Interviewer: What surface of the target does the binder cover?

Designer: The target is an N-acetyltransferase from Shewanella, possibly a single domain. A nanobody covers the exposed edge of a strand, the largely hydrophobic face of a neighbouring helix and nearby loops. The structures and outcomes here are computed predictions, plausible but untested by experiment.

Interviewer: The target sequence is MSSIQTQSKPYLFITINDDQVDFTSTFVPDNLRGQGFAEKLVRYGLSWAKAANLEVKASCWYVQKFL

The starting nanobody, numbered sequentially rather than by an antibody scheme, is QVQLVESGGGLVQAGGSLRLSCAASGRTDSINYMGWFRQAQGKEREFVATILVDVGILYYTNSVKGRFTISRDDATNTVYLQMNSLKPEDTAIYYCAANVASEGPRVNRPYRYNYWGQGTQVTVSS

Predicted structure:
Amino acid sequence: MSSIQTQSKPYLFITINDDQVDFTSTFVPDNLRGQGFAEKLVRYGLSWAKAANLEVKASCWYVQKFL
Amino acid sequence: QVQLVESGGGLVQAGGSLRLSCAASGRTDSINYMGWFRQAQGKEREFVATILVDVGILYYTNSVKGRFTISRDDATNTVYLQMNSLKPEDTAIYYCAANVASEGPRVNRPYRYNYWGQGTQVTVSS
């Protein structure tokens, strides 16, 4: 019973399997929406994956917009 | 110097839940990321989950996706691993680990972690 919706902070979820990563979901609390937090997290995560030379998959529809 | 102390392990039936805690003390302001590894008898230590401190990015190994949740309490420098829907193959010693040297990109590699706890046993019976 994980409730991301009750958390007070934005979160980006990534799964790792060897040299591949999957950006699986992005969460922003309702009171923090509209401030660019999701975009900042996604761009940070993608920069991290690029630096690590990892193959990126995006199950999260929001992350797909940045690929 | 950083010290890590795990707690919360135990015996649980398959399908059950456990919550692991890892309290960090010492020079905790130098921690870049903290997470969990596990080692089953006769197997190599494997990555479970890591959280980037101060950045809301959560990393998981594929086999625990949807069942395990890593979180951090900002005030206490304590990291938690909520383990739901436990399976016998989750049986292992779970180790807390912390990186303080530099943010390396391969958070799923044990060599990236400078400090390790003593481990807490999780046993899942069928």

How do they meet?

Designer: The binder's CDR2 and adjoining Y60 form backbone hydrogen bonds with the target's strand at L12, I14 and I16. CDR2 side chains also reach the target's helix at Y44 and W48, while CDR3 covers its end.

Interviewer: What does D54N do in CDR2?

Designer: The binder's D54 has no lasting contact with the target, and the mutant ranks level with the start. Asparagine makes none either, so this charge seems unimportant.

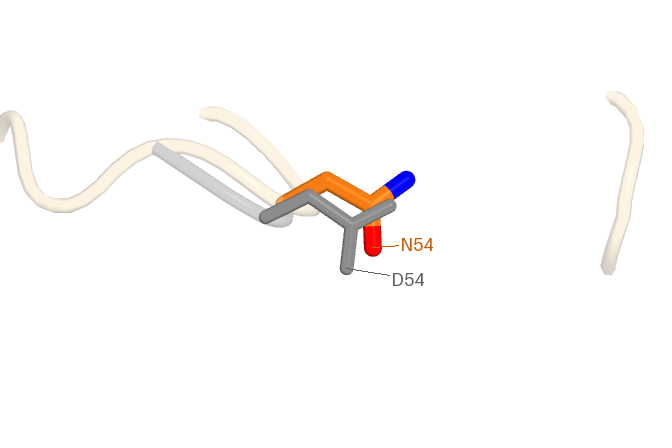
D54N has no target residue near enough to draw; close-ups show old side chains in gray, new ones in orange and target residues in blue. These views use one predicted model apiece and draw its polar contacts as dashes; the description keeps to bonds found in a majority of the models.

Interviewer: And G56D+I57S+Y59R?

Designer: G56 bonds to the target's L12 backbone, I57 touches its L12, I14 and Y44, and Y59 its I14, I16 and W48. This ranks far lower, with no reliable placement. Polar and charged groups probably suit that hydrophobic surface poorly, though their effects can't be separated.

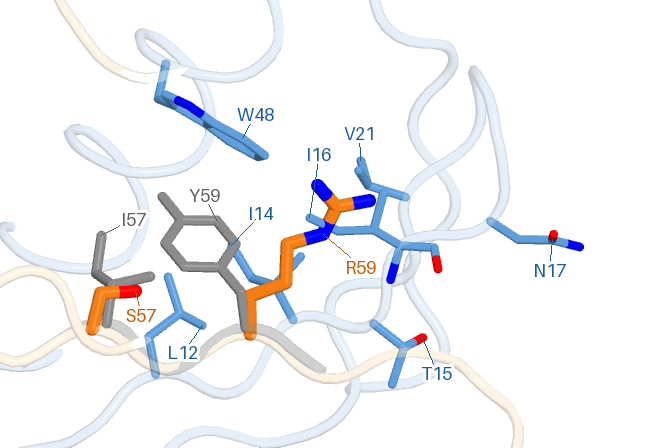
I57S and Y59R, overlaid on the earlier pose, near target L12, I14, I16 and W48.

Interviewer: What about L58W?

Designer: L58 rests against the target's Y11 and F13, and its backbone bonds to L12 and I14. The mutant ranks far lower. The model cannot dock it convincingly, perhaps because tryptophan is too bulky to let the strands pair.

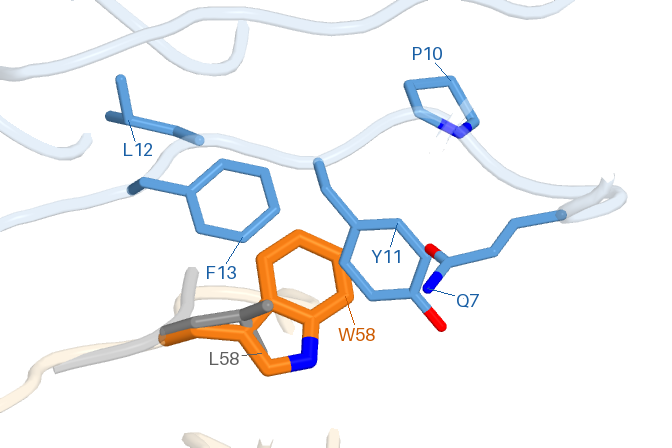
L58W, overlaid on the earlier pose, beside target Y11, L12 and F13.

Interviewer: How does Y59S fare?

Designer: It removes the ring spanning the target's I14, I16 and W48, and ranks lower. Serine reaches only I14, and the binder's Y60 loses its backbone bond to I16. The ring likely both covers hydrophobic surface and steadies the pairing.

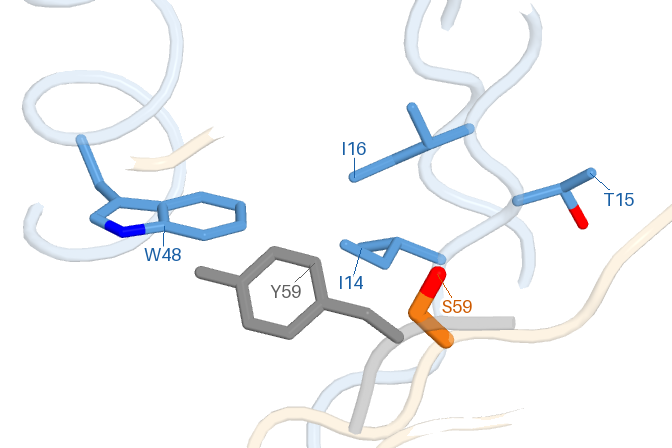
Y59S with target I14, T15, I16 and W48.

Interviewer: Take I57V+Y59W+E103V+R109N.

Designer: I57 and Y59 lie between the target's strand and helix. In CDR3, E103 makes no regular contact and R109 grazes the target's D19. The rank is essentially unchanged. Valine loses the target's L12, tryptophan adds Y44, and neither new CDR3 residue engages. Staying hydrophobic at 57 and aromatic at 59 seems tolerable, though gains and losses may cancel.

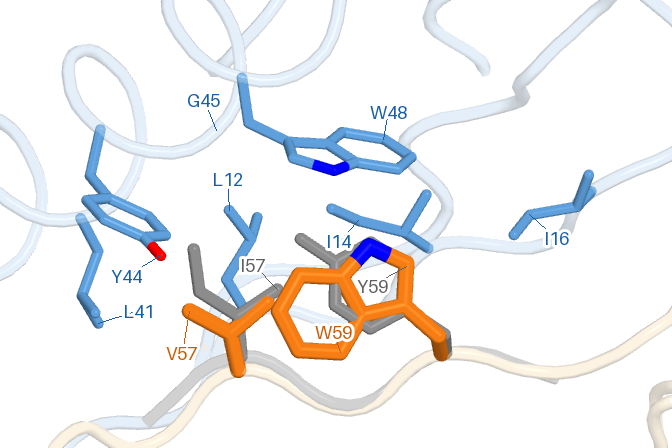
I57V and Y59W among target L12, I14, I16, Y44 and W48.

Interviewer: What happens with I57W+L58W+G104I+P105L?

Designer: I57 and L58 line the target's strand, G104 is free, and P105 meets the target's W48 and A52. The result ranks far lower and has no dependable pose. L58W does that alone, so we learn little about the others.

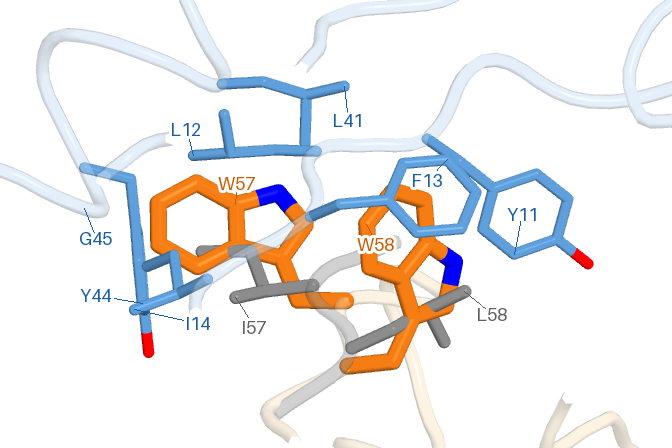
I57W and L58W, overlaid on the earlier pose, near target Y11, F13, I14 and Y44.

Interviewer: And G56P?

Designer: Glycine contributes just its backbone bond to the target's L12. Proline ranks lower. It keeps that bond and touches the target's Y11, L41 and Y44, but the binder shifts, separating I57 from target Y44 and Y59 from target W48. The new contacts apparently come at the expense of more useful ones.

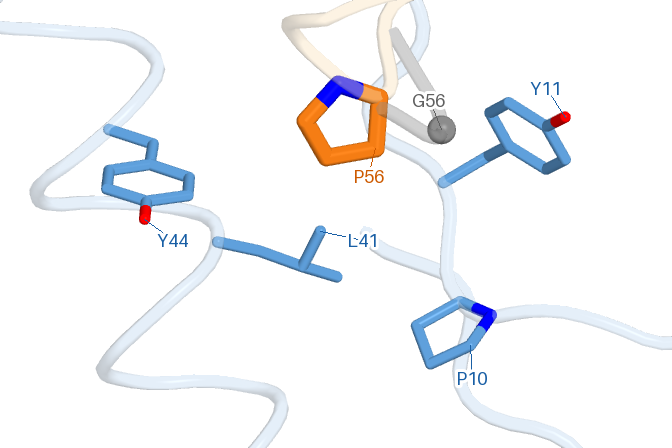
G56P beside target P10, Y11, L41 and Y44.

Interviewer: How about Y59E+R106Q+R109N?

Designer: Y59 covers the target's I14, I16 and W48. R106 forms a salt bridge with its D19, bonds to its A52 backbone and touches L54, while R109 brushes D19. This mutant ranks far lower, and its position is uncertain. Glutamate on hydrophobic surface is a plausible cause, but both arginines go too.

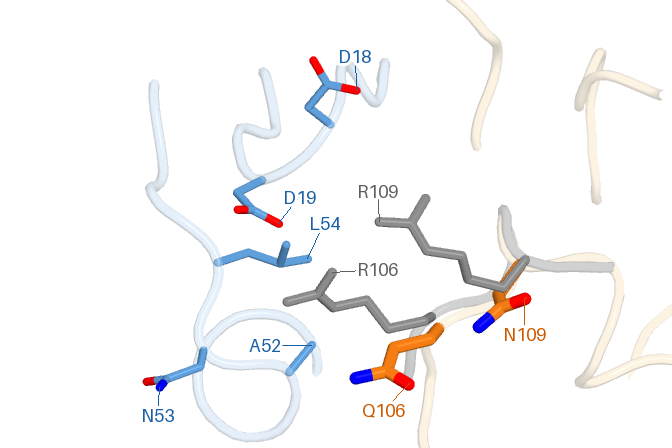
R106Q and R109N, overlaid on the earlier pose, near target D18, D19, A52 and L54.

Interviewer: What of L58K+Y59H+G104I+V107P?

Designer: L58 and Y59 sit along the target's strand, G104 is unengaged, and V107 skims the target's I16 and W48. Together they rank lower. Lysine keeps leucine's contacts, isoleucine reaches the target's A51 and A52, and proline meets I16. Histidine bonds to the strand's backbone but leaves W48, a loss that may outweigh the additions.

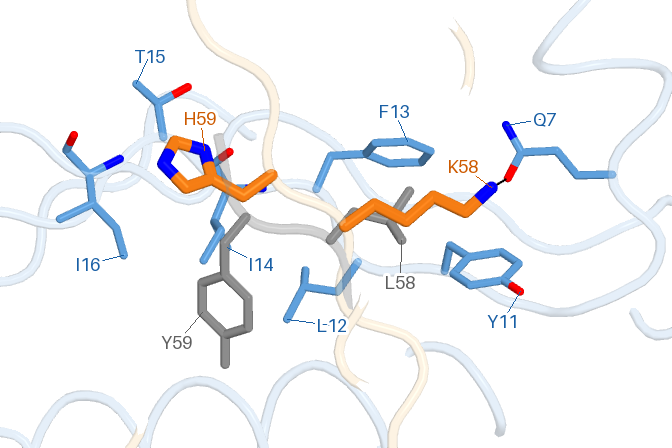
L58K and Y59H along target Y11, F13, I14 and I16.

Interviewer: And L58K+Y59P+P105Q+V107Y?

Designer: The same strand residues change, along with P105, against the target's W48 and A52, and the lightly engaged V107. It ranks below the running best. Lysine again keeps the contacts, and glutamine retains the backbone bond to W48. Proline at 59 misses W48, and although tyrosine at 107 reaches it, that may be a poor replacement.

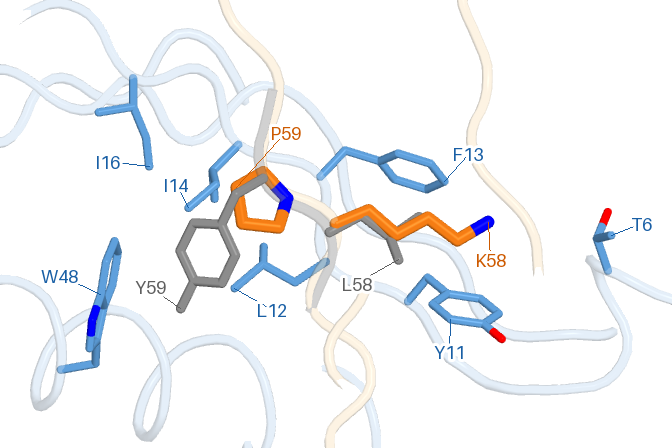
L58K and Y59P with target Y11, F13, I14, I16 and W48.

Interviewer: What does G56I do?

Designer: It adds a branched side chain where only backbone meets the target's L12, and the mutant ranks lower. The bond survives and isoleucine touches the target's K9 and Y11, so the contacts don't explain the drop. Perhaps the loop needs backbone angles that come easily to glycine.

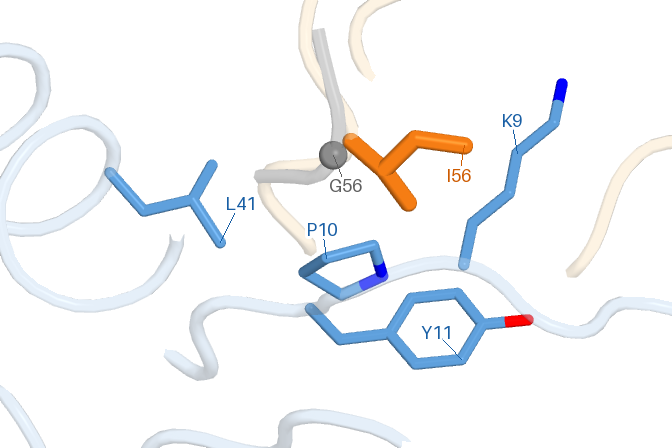
G56I near target K9, P10, Y11 and L41.

Interviewer: And L58S?

Designer: Leucine supplies both backbone bonds and cover for the target's Y11 and F13. Serine ranks lower. It keeps the bonds but reaches neither ring, and despite new hydrogen bonds elsewhere, that hydrophobic contact seems to be missed.

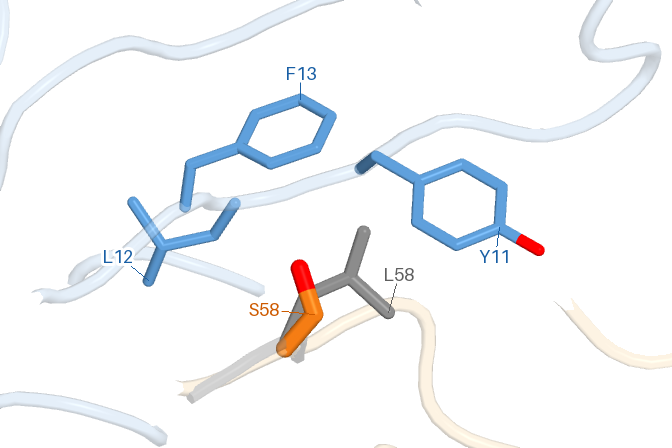
L58S opposite target Y11, L12 and F13.

Interviewer: How does D54N+N99I+R106Q+N108H compare?

Designer: The binder's D54 and N99 are unengaged, R106 meets the target's D19, A52 and L54, and N108 touches its I16. This ranks higher and becomes the running best. Glutamine keeps the bond to A52 without the salt bridge, histidine stays on I16, and residues 54 and 99 remain free. D54N alone is neutral, which points toward the CDR3 substitutions, but the contacts don't reveal which helps.

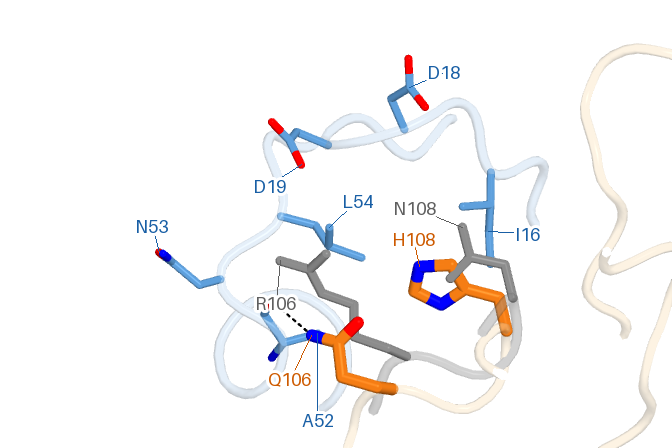
R106Q and N108H with target I16, D18, D19, A52 and L54.

Interviewer: On that background, what about L52D?

Designer: The binder's L52, in CDR2, leans on the target's Y44. The mutant ranks higher and is carried forward. Aspartate hardly reaches Y44, but the binder's V55 and I57 gain target L41, and its framework F47 gains target I16, while P105 loses A51 and A52. A smaller, polar residue may let CDR2 settle against the helix.

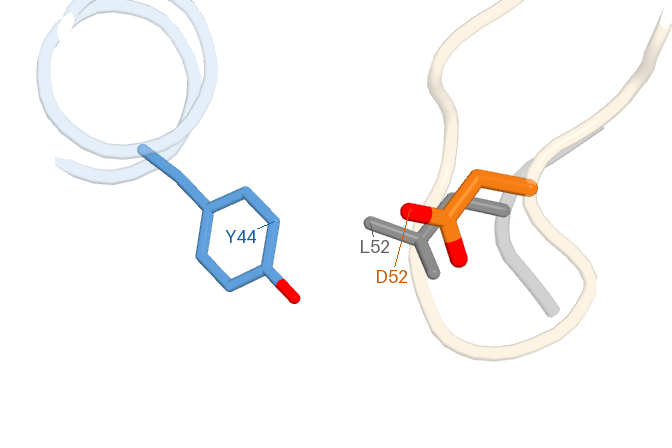
L52D beside target Y44.

Interviewer: And Y33F+L58F+P105L?

Designer: Y33, in CDR1, grazes the target's W48, L58 lies on its Y11 and F13, and P105 has a backbone bond to W48. Ranking higher, this is the new running best. F33 makes no consistent contact, F58 keeps leucine's partners, and L105 retains the bond while covering the target's A51 and A52. Phenylalanine may suit the aromatic pair without tryptophan's bulk, and leucine the helix end, but neither is tested alone.

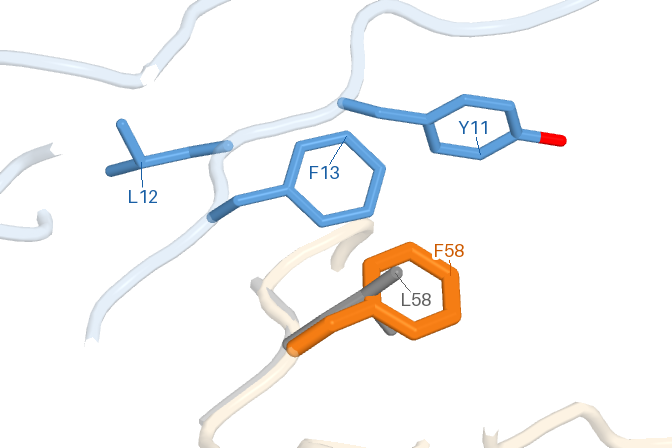
L58F against target Y11, L12 and F13.

Interviewer: What comes of I57Y+F58D+L105F?

Designer: I57 now touches the target's L12, I14, L41 and Y44, F58 its Y11 and F13, and L105 its W48, A51 and A52. The mutant ranks far lower. Tyrosine adds hydrogen bonds to the helix backbone, but aspartate puts a charge against the aromatic pair, and F105 loses A52 and the W48 bond. The binder's V55 also leaves the helix. Poorer hydrophobic fit is the likely cost.

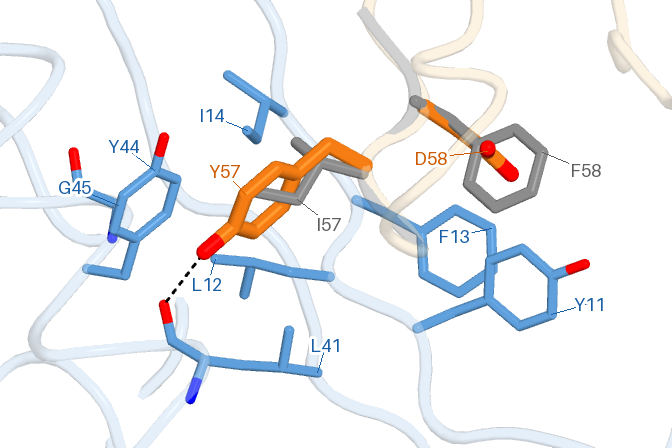
I57Y and F58D with target Y11, F13, L41, Y44 and G45.

Interviewer: And I57V+F58I+Y59R+R109S?

Designer: Residues 57 to 59 cover the target's strand and helix, and R109 by now forms salt bridges with its D18 and D19. This ranks far below the running best. Isoleucine keeps the partners of F58, but valine loses the target's L41, arginine loses I14 and serine abandons the acidic pair. Charge at 59 and the missing salt bridges could both contribute.

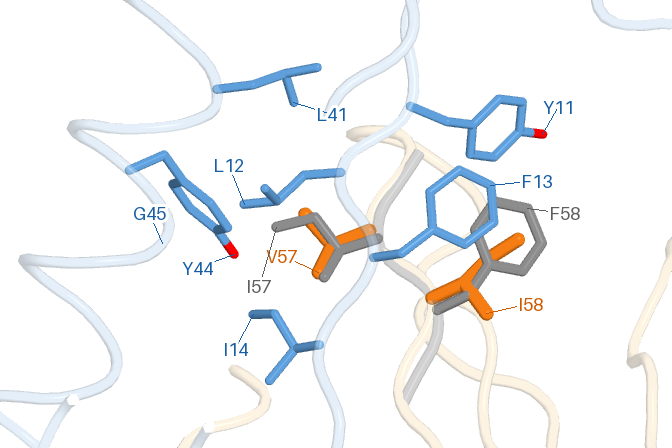
F58I and I57V near target Y11, F13, I14, L41 and Y44.

Interviewer: What about D52F?

Designer: The binder's D52 only brushes the target's Y44. With phenylalanine, the mutant ranks lower. The ring meets Y44, but the binder's V55 and I57 lose target L41, and I57 also loses Y44. Like leucine, it may prop CDR2 away from the helix.

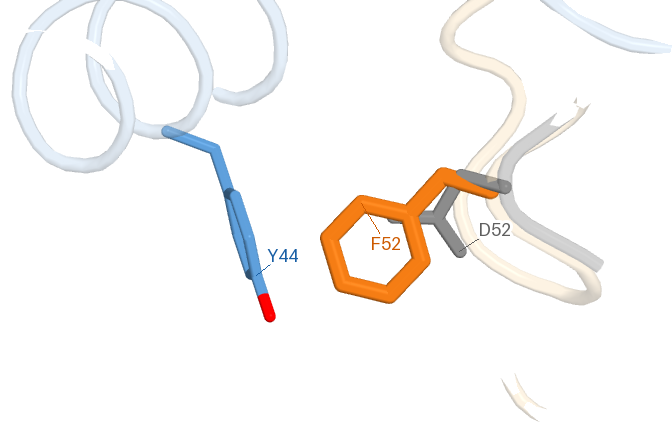
D52F beside target Y44.

Interviewer: And G56M+V107F+R109H?

Designer: G56 bonds to the target's L12, V107 skims its I16 and W48, and R109 pairs with D18 and D19. The combination ranks far lower. Methionine keeps the backbone bond and phenylalanine contacts I16 and W48, but histidine makes no salt bridge and the binder's L105 loses its W48 bond. Replacing glycine and losing the charge pairing are both plausible causes.

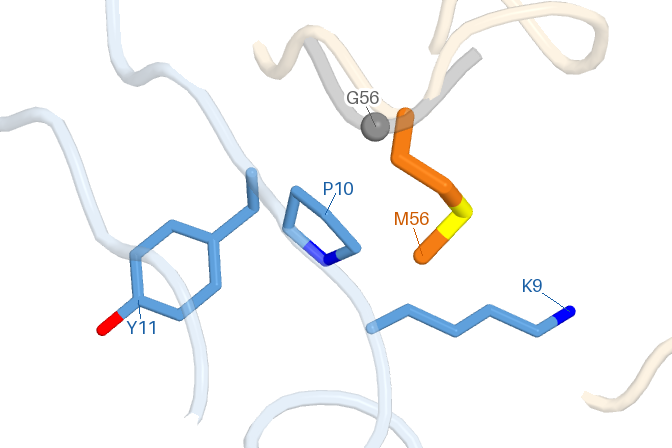
G56M near target K9, P10 and Y11.

Interviewer: Which design is best overall?

Designer: The one carrying Y33F+L52D+D54N+L58F+N99I+P105L+R106Q+N108H. It ranks far higher than the start, with a confidently predicted interface, and its sequence is QVQLVESGGGLVQAGGSLRLSCAASGRTDSINFMGWFRQAQGKEREFVATIDVNVGIFYYTNSVKGRFTISRDDATNTVYLQMNSLKPEDTAIYYCAAIVASEGLQVHRPYRYNYWGQGTQVTVSS

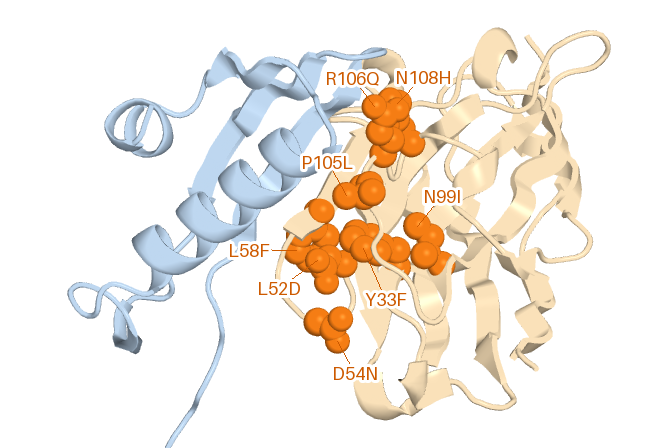
The final complex, with the target pale blue, the binder pale orange and side chains that differ from the start as orange spheres.

Interviewer: So what does this target want from a binder?

Designer: The predictions favor backbone pairing from binder positions 56, 58 and 60 to the target's L12, I14 and I16, supported by well-fitted hydrophobic side chains. That means glycine at 56, isoleucine or perhaps valine at 57, phenylalanine or leucine at 58, and tyrosine or perhaps tryptophan at 59, reaching the target's W48. Aspartate at 52 is preferred to large hydrophobic residues, apparently letting V55 and I57 reach the target's L41.

In CDR3, with less certainty because the substitutions come in groups, they favor leucine at 105 over the helix end, glutamine at 106 bonding to the target's A52, histidine at 108 on its I16, and arginine at 109 facing its D18 and D19. They disfavor replacing G56, tryptophan or serine at 58, a small residue at 59, and probably charges at 58 or 59. Extra contacts are no predicted benefit if they displace these central ones.